The target is a Neprosin PEP catalytic domain-containing protein from Oryza, the rice genus; the sequence shown may be one domain of it.

Target sequence: MYHTPRGWYFGTRAKIGIWGSPNQGRFQESGASILVTSNELEDLNALEAEFHVYPDLYNDNNVHFFTHWTKDNDRSTGCYNLKCGGFVPAAGAELTPGQAVAPASTYDGEDHYISISLHTDPNSGDWVLFRDDLEKPIFLGHFPKELCPKLNGGAPRMAWTGFVSYPKNEPSPAMGSGHFPLEGERKAAYIKNIKLFDSKARAHDPYMEDLLPVLDRPDCYHLSIVDFVVKDRVYFYYGGPSGCIG

The binder is a 92-residue minibinder, and its first version is the first incumbent, meaning the best design so far.

Starting binder sequence: MPRLRNIRPGYSLQLLDGKVLLVQVPRLSDDDSERKQYYEELKEIFPDHKVRVERKGNRLRAYIELTEEEAEEFVREVIEDARRLRAEEEAQ

The predicted pose of the binder on its target:
Amino acid sequence: MYHTPRGWYFGTRAKIGIWGSPNQGRFQESGASILVTSNELEDLNALEAEFHVYPDLYNDNNVHFFTHWTKDNDRSTGCYNLKCGGFVPAAGAELTPGQAVAPASTYDGEDHYISISLHTDPNSGDWVLFRDDLEKPIFLGHFPKELCPKLNGGAPRMAWTGFVSYPKNEPSPAMGSGHFPLEGERKAAYIKNIKLFDSKARAHDPYMEDLLPVLDRPDCYHLSIVDFVVKDRVYFYYGGPSGCIG
Amino acid sequence: MPRLRNIRPGYSLQLLDGKVLLVQVPRLSDDDSERKQYYEELKEIFPDHKVRVERKGNRLRAYIELTEEEAEEFVREVIEDARRLRAEEEAQ
Repeated sequence: MYHTPRGWYFGTRAKIGIWGSPNQGRFQESGASILVTSNELEDLNALEAEFHVYPDLYNDNNVHFFTHWTKDNDRSTGCYNLKCGGFVPAAGAELTPGQAVAPASTYDGEDHYISISLHTDPNSGDWVLFRDDLEKPIFLGHFPKELCPKLNGGAPRMAWTGFVSYPKNEPSPAMGSGHFPLEGERKAAYIKNIKLFDSKARAHDPYMEDLLPVLDRPDCYHLSIVDFVVKDRVYFYYGGPSGCIG
Repeated sequence: MPRLRNIRPGYSLQLLDGKVLLVQVPRLSDDDSERKQYYEELKEIFPDHKVRVERKGNRLRAYIELTEEEAEEFVREVIEDARRLRAEEEAQ
């Protein structure tokens, strides 16, 4: 994971490489997400948009588009996709929460990605969600500004992460492509074209030196540097093979 | 590869242009002696290679020039080391 320092932010965009996990265990999750969060641990307010493999949720091993929100660290609030109120999808949206996405990227082969934006709307104050990798931005829907009180008008933290979740007595799933960042382009999973939004919904490259790494199991999964190239703008690679325990 | 893990926790690895090994670690002090110590540590591991270390914000970033063959071997060693560590954990 990379995250911003403590501050006040109005949104983010990222290009997310899409990787499948066809042999992933039922109770295992793998994916990549953008996160809008408060700083509090106990009363965490969060908005989340991601692509993940989670067979227990969907009864398949496909990659799915996913949204989540909470205002209390999932204690009594929080909603996955459209299972309850909160996120308001756009009518006729090409991509809806819970939808399977395809095709996925292949090792040393096809490069498939989706770009998403989650930012405040200057007029309404809502958190609006867009798909940005096509000819024009496509409105996907919004989180109402009242949904997360600590995220009203902005947020103290933005984050971008690859992740896994698994029962501690099972071998871990692959993260991203199942390959280390050291293998590079077409082989490792990435998050690229990272932007931060200002209060007028204008997107800017972040200052790379400000972005802070978090890596829980460096013996299992790797995280590249954050760097800049003209093609990919601000980017990083993440991931590693399955088979970690604990 | 195990020798790199012993230098500092939380390092990042990358190959630039398929042959320049980038090793980045957290910077622990504002004292330039830390950069010089990191250089010496890397020279113990890569005694016959060109090594350069720079400070980059809250990071120390090292560049080690490899041949293409050495870089390919290094990638294989990283993968093998990871596989070995997983096998050791499973046996416990």

The site on the target joins a greasy patch, including F180, L182, L223, I225 and V226, to loops at 218–226 and 241–245 that expose backbone polar groups. E209 and D227 add negative charge, and R217 lies nearby. The binder meets this surface with strands and one long helix. Structures and outcomes alike are computed, not measured: they are a model's predictions of binding. Each variant is built on the incumbent and replaces it only if predicted to bind better.

Q: Does Q14H/R59N hurt the binder's binding?

A: Yes, it is predicted to hurt binding badly, so the incumbent stays. In the incumbent, Q14 on strand 1 lies loosely near the target's L182, S224, I225 and Y235, while the side chain of R59 on strand 4 hydrogen-bonds to the backbone of L211. The model cannot place the variant reliably, so its new contacts are unknown. One likely factor is that N59 is much shorter than arginine and may not reach what R59 reaches.

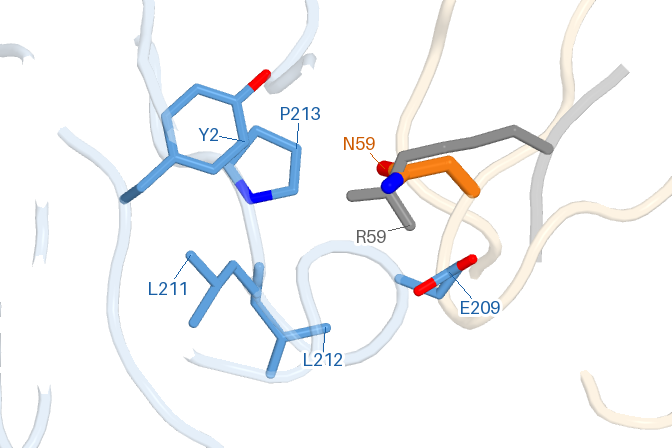
Close-up of R59N near the target's E209, L211 and P213, with the old side chain gray, the new one orange and the target's residues blue. Dashes in these pictures mark polar contacts in a single prediction; the text follows the consensus of the predictions, so the two can differ.

Q: Is the Q14N/R59K variant a stronger or weaker binder than the incumbent?

A: Much weaker, by prediction, and it is dropped. Q14 and R59 start from the same contacts as before, and again no dependable pose emerges. K59 keeps the positive charge of R59, so charge alone does not seem to be enough there. N14 keeps glutamine's amide but is shorter, which may cost it reach. The pair does not show which mutation matters more.

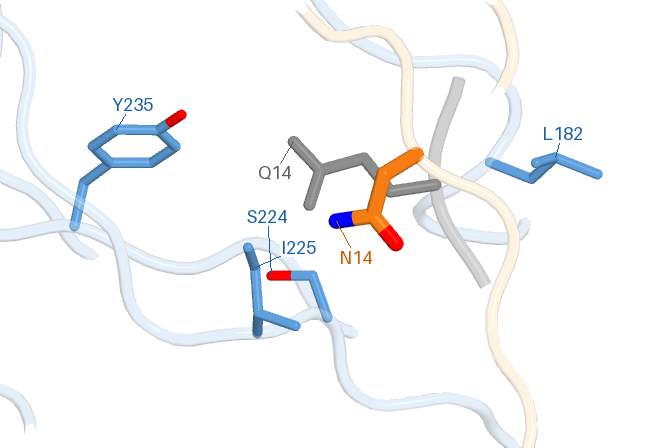
Close-up of Q14N, laid onto the earlier design's pose, with the target's L182, S224, I225 and Y235.

Q: Does Q14D/R61V make this binder a weaker binder of the target?

A: Yes, much weaker, the model predicts; the incumbent is unchanged. Q14 has only light contact with its four neighbors, and R61 on strand 4 only brushes the target's I225 and V226. The variant's own contacts cannot be read with confidence. D14 puts a negative charge beside largely greasy residues, a plausible penalty, but V61 also removes a positive charge, so the blame stays shared.

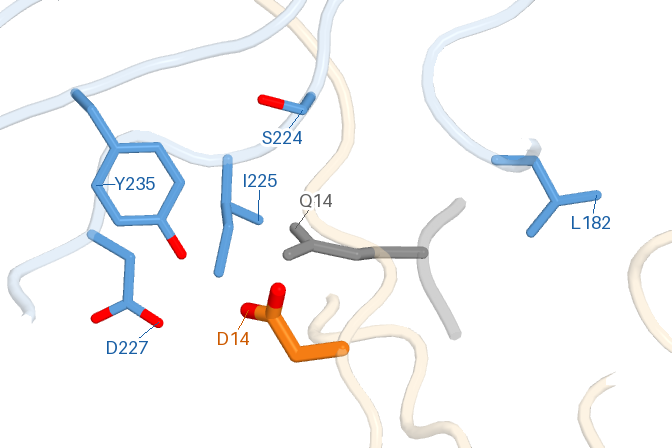
Close-up of Q14D, laid onto the earlier design's pose, with the target's L182, I225, D227 and Y235.

Q: Does F74L/E89Q help or hurt?

A: It hurts, according to the prediction, though less drastically than the variants above, and it is not kept. On helix 2, F74 packs against the target's L182. E89 forms a salt bridge with R217 and its side chain hydrogen-bonds to the backbone of I245, but it also sits near D219, a like charge. Q89 is neutral and so cannot keep the salt bridge, which may be part of the cost; L74 also gives up an aromatic ring. No firm pose separates the two.

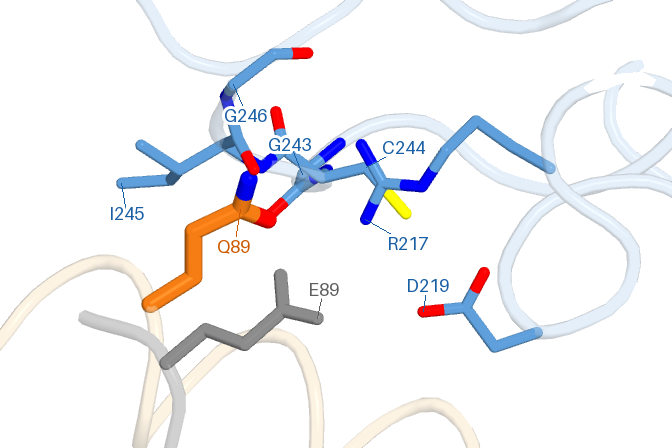
Close-up of E89Q, laid onto the earlier design's pose, with the target's R217, D219 and I245.

Q: Does L22F/R61E hurt the binder's binding?

A: Yes, it is expected to hurt binding severely, and the incumbent remains. L22 on strand 2 packs on the target's I225, and R61 lies lightly against I225 and V226. The modelled pose is too uncertain to show replacements for these contacts. E61 reverses the charge close to the target's D227, so repulsion is a reasonable suspicion; the larger F22 may contribute too.

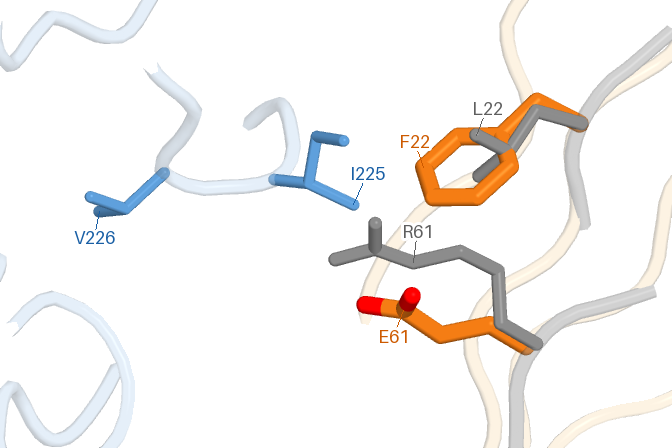
Close-up of L22F and R61E, laid onto the earlier design's pose, with the target's I225 and V226.

Q: Is the S12Y/R59E variant a stronger or weaker binder than the incumbent?

A: Far weaker, as predicted, so it goes no further. S12, in a loop, packs on the target's S224 and its side chain hydrogen-bonds to the backbone of L223; R59 bonds to the backbone of L211. Where Y12 and E59 end up is unclear. E59 brings negative charge toward a region containing the target's E209, a likely problem, while Y12 is far bulkier than serine.

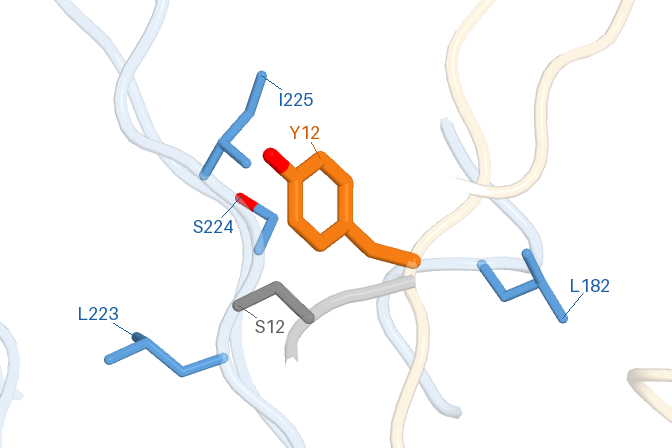
Close-up of S12Y, laid onto the earlier design's pose, with the target's L182, L223, S224 and I225.

Q: Does L13V/V78F make this binder a weaker binder of the target?

A: Yes, much weaker in the prediction, and the incumbent holds. L13 on strand 1 packs on the target's L182, and V78 on helix 2 packs on F180 and L182. Both mutations stay hydrophobic, so greasiness alone does not rescue the variant. F78 is considerably larger than valine and may not fit, but without a trusted pose that is only an inference.

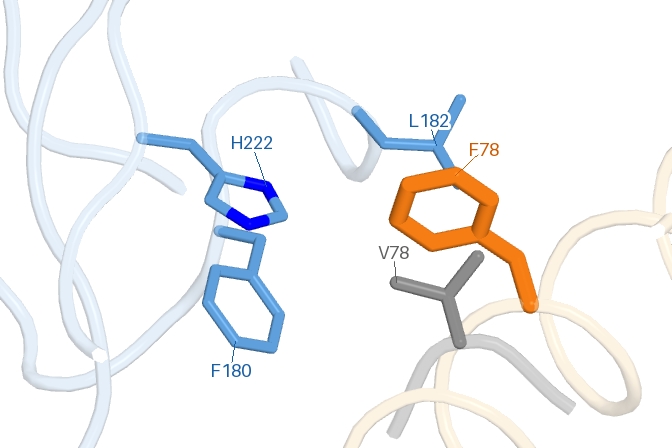
Close-up of V78F with the target's F180, L182 and H222.

Q: Does Q14I/R86K help or hurt?

A: It hurts, and by a wide margin in the prediction; it is set aside. R86 on helix 2 is richly engaged: its side chain hydrogen-bonds to the backbone of the target's D219, C220, P241 and S242, and packs on C220, G243 and C244. K86 keeps the charge but has fewer hydrogen-bonding groups, so it probably cannot satisfy as many partners. I14 also gives up glutamine's polar end, and the pose is unresolved.

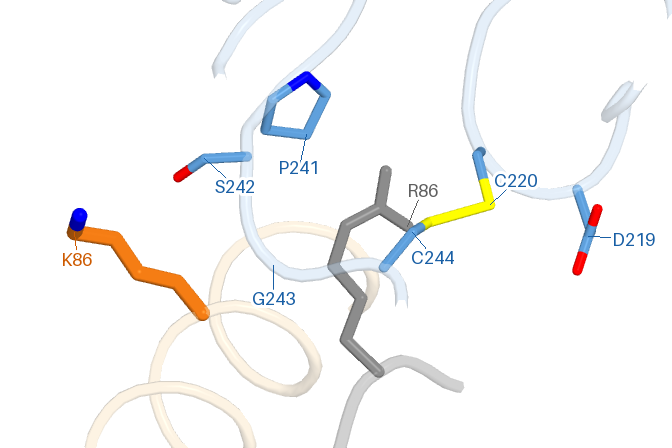
Close-up of R86K, laid onto the earlier design's pose, with the target's D219, C220, P241 and S242.

Q: Does L13V/R59E hurt the binder's binding?

A: Yes, the computed loss is large, and the incumbent is kept. L13 packs on the target's L182, and R59 holds the backbone of L211. As with the earlier E59 variant, negative charge near E209 is a sensible suspect. V13 trims the packing side chain as well, and the model gives no clear picture of either residue.

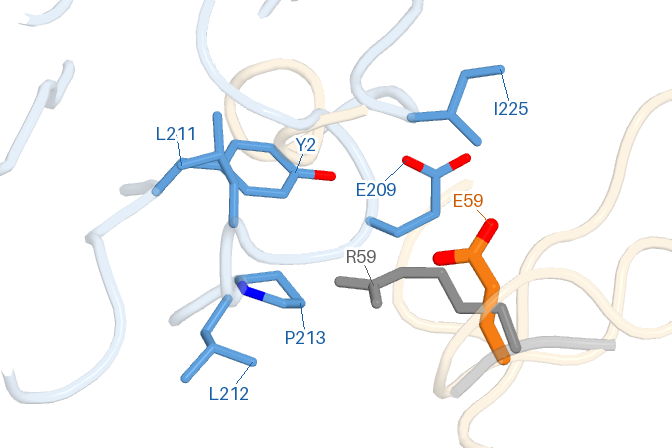
Close-up of R59E, laid onto the earlier design's pose, with the target's E209, L211 and P213.

Q: Is the F74Y/R86M variant a stronger or weaker binder than the incumbent?

A: Weaker by a large margin, in the model's estimate, so nothing changes. F74 packs on the target's L182, and R86 supplies the hydrogen bonds to the 219–220 and 241–242 backbone. M86 is long but has neither charge nor hydrogen-bonding groups to replace them, the likeliest reason here. Y74 adds a hydroxyl near a greasy residue, and its share cannot be separated.

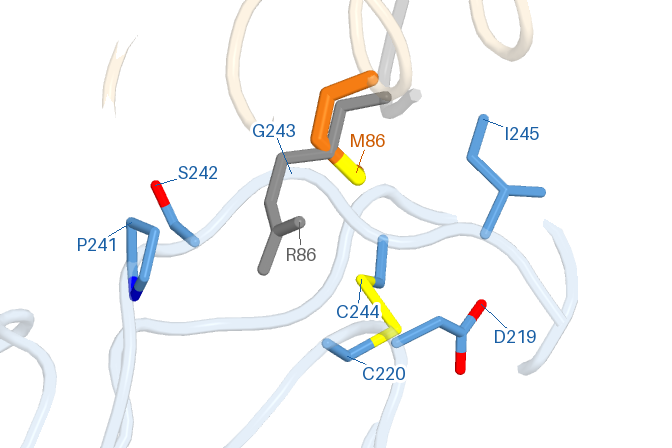
Close-up of R86M, laid onto the earlier design's pose, with the target's C220, P241, S242 and C244.

Q: Does L13A/R59K make this binder a weaker binder of the target?

A: Yes, much weaker, again as a prediction; the incumbent survives. A13 is too small to offer the hydrophobic surface that L13 sets against the target's L182. K59 keeps a positive charge in place of the arginine that bonds to the L211 backbone, yet a second K59 variant fails to gain. No reliable pose shows how the two share the loss.

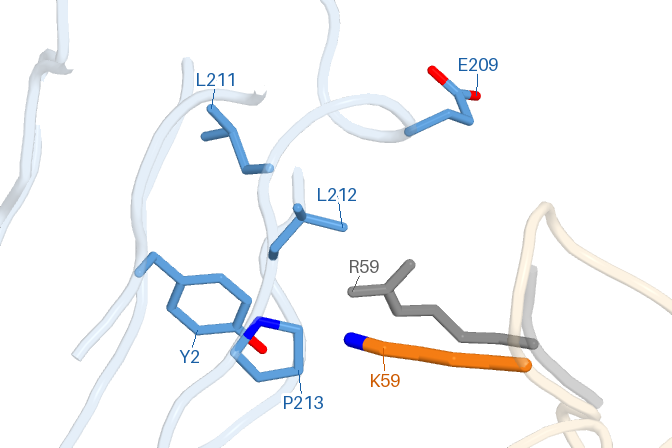
Close-up of R59K, laid onto the earlier design's pose, with the target's E209, L211, L212 and P213.

Q: Does S12P/R59W help or hurt?

A: It helps: the variant is predicted to bind better and becomes the new incumbent. S12's side-chain bond to the L223 backbone goes, but P12 packs on the target's P213, L215, L223, S224 and I225. W59 trades the L211 bond for packing on E209 and P213, plus a side-chain hydrogen bond to the backbone of E209. Elsewhere, Q14 now bonds to Y235 and R61 forms a salt bridge with D227. Broader nonpolar contact probably helps, though the pair is not separated.

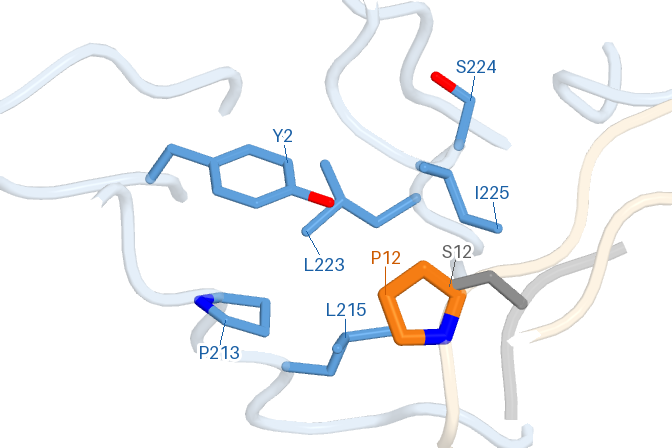
Close-up of S12P with the target's P213, L215, L223, S224 and I225.

Q: Does V75L/E89M hurt the binder's binding?

A: Yes, it is predicted to hurt binding greatly, so the S12P/R59W design stays the incumbent. V75 on helix 2 packs on the target's L182. E89 no longer shows its salt bridge with R217, but its side chain still bonds to the backbone of I245, with D219 close by. M89 removes the unfavorable like charge but cannot keep that polar bond, which may matter more. L75 is larger than valine, and the pose is unsettled.

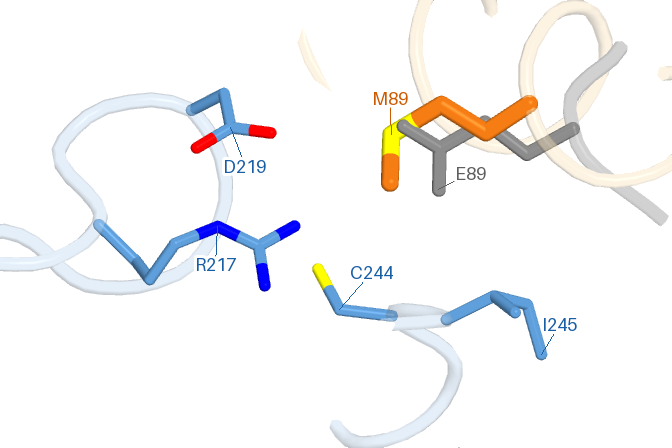
Close-up of E89M with the target's R217, D219, C244 and I245.

Q: Is the L13S/L22A variant a stronger or weaker binder than the incumbent?

A: Stronger, by prediction, and it becomes the new incumbent. L13 has only loose contacts here; at S13 the binder's backbone, not the serine side chain, hydrogen-bonds with the backbone of the target's L223. A22 merely grazes I225, where L22 packed, but L16 and R61 now pack on I225. Q14 swaps its Y235 bond for one to the P181 backbone, and W59 loses its E209 contacts. The smaller side chains may make room for these neighbors; which mutation matters is unknown.

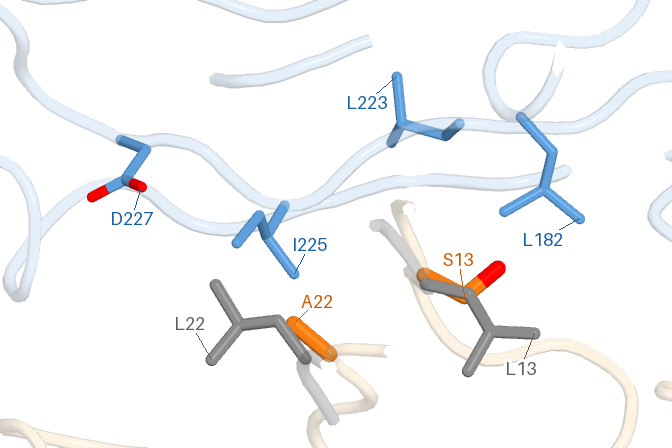
Close-up of L13S and L22A with the target's L182, L223, I225 and D227.

Q: Does G10W/S13Y make this binder a weaker binder of the target?

A: Yes, weaker in the prediction, and the incumbent stays. That is surprising from the contacts: W10, in a loop, packs on the target's P218, while Y13 packs on L182 and H222, bonds to H222 and keeps the backbone bond with L223. N58 gains contacts as well. Against that, Q14 loses its P181 bond and its packing on S224, and R86 loses its bond to the C220 backbone. Two bulky rings may disturb those better contacts, but the contacts do not settle it.

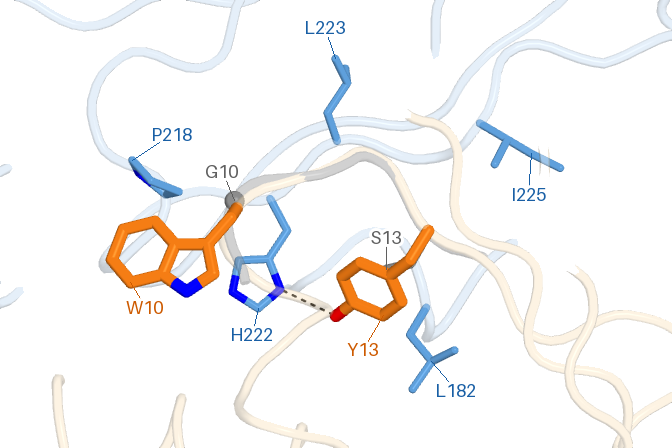
Close-up of G10W and S13Y with the target's L182, P218, H222 and L223.

Q: Does F74W/R86Q help or hurt?

A: It hurts, with a large predicted loss, and the incumbent is kept. W74 still packs on the target's L182, as F74 does. At position 86 the change is stark: R86 bonds to the backbone of C220, P241 and S242 and packs on G243 and C244, whereas Q86 only touches S242 lightly. Glutamine is shorter and uncharged, so the lost arginine contacts are the likelier cause, though the mutations are not tested apart.

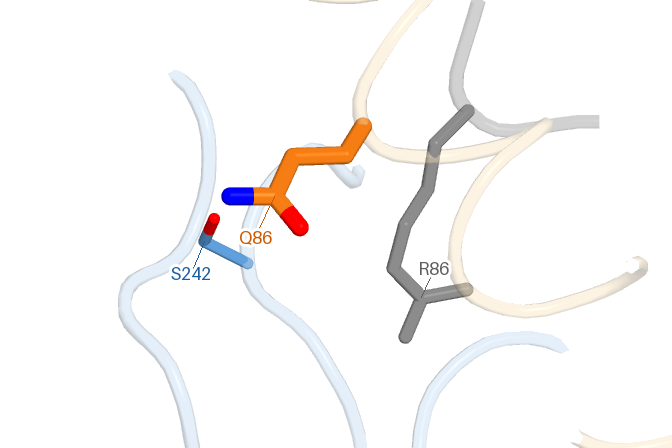
Close-up of R86Q, with the old binder laid onto the new pose, and the target's S242.

The overall best is therefore the starting design with S12P, L13S, L22A and R59W, predicted to bind far better than the start.

Final binder sequence: MPRLRNIRPGYPSQLLDGKVLAVQVPRLSDDDSERKQYYEELKEIFPDHKVRVERKGNWLRAYIELTEEEAEEFVREVIEDARRLRAEEEAQ

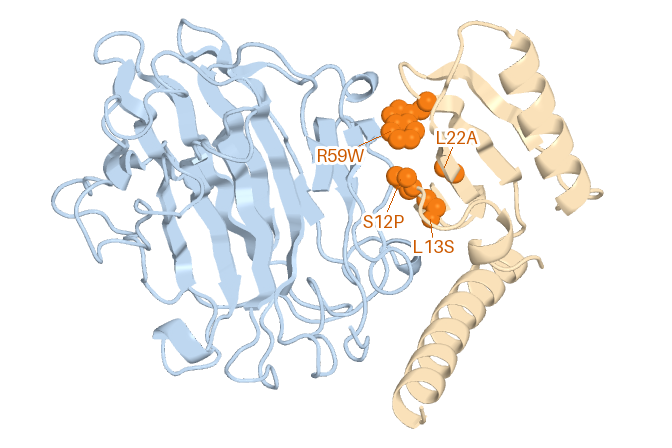
The whole final complex, target pale blue and binder pale orange, with the side chains that differ from the start as orange spheres.

What does this target want from a binder? The predictions favor an arginine at 86, reaching the exposed backbone of C220, P241 and S242; lysine, methionine and glutamine all appear in much weaker variants, though always with a partner mutation. They favor compact hydrophobic contact at 12 and 59, where proline and tryptophan meet P213, while asparagine, lysine and glutamate at 59 all sit in losing pairs. Q14 looks best left as a long, neutral polar side chain, and R61 as a positive one facing D227. On the helix, F74, V75, V78 and A82 cover F180 and L182, and no replacement tried at the first three gains. Small residues at 13 and 22 are favored together, but A13 loses alongside K59, so smallness alone is no guarantee. What to avoid, on this evidence, is negative charge near E209 or D227, trading away R86, and adding bulk that costs established polar contacts. E89 is less clear: it sits near D219, yet neither glutamine nor methionine is in a winning pair.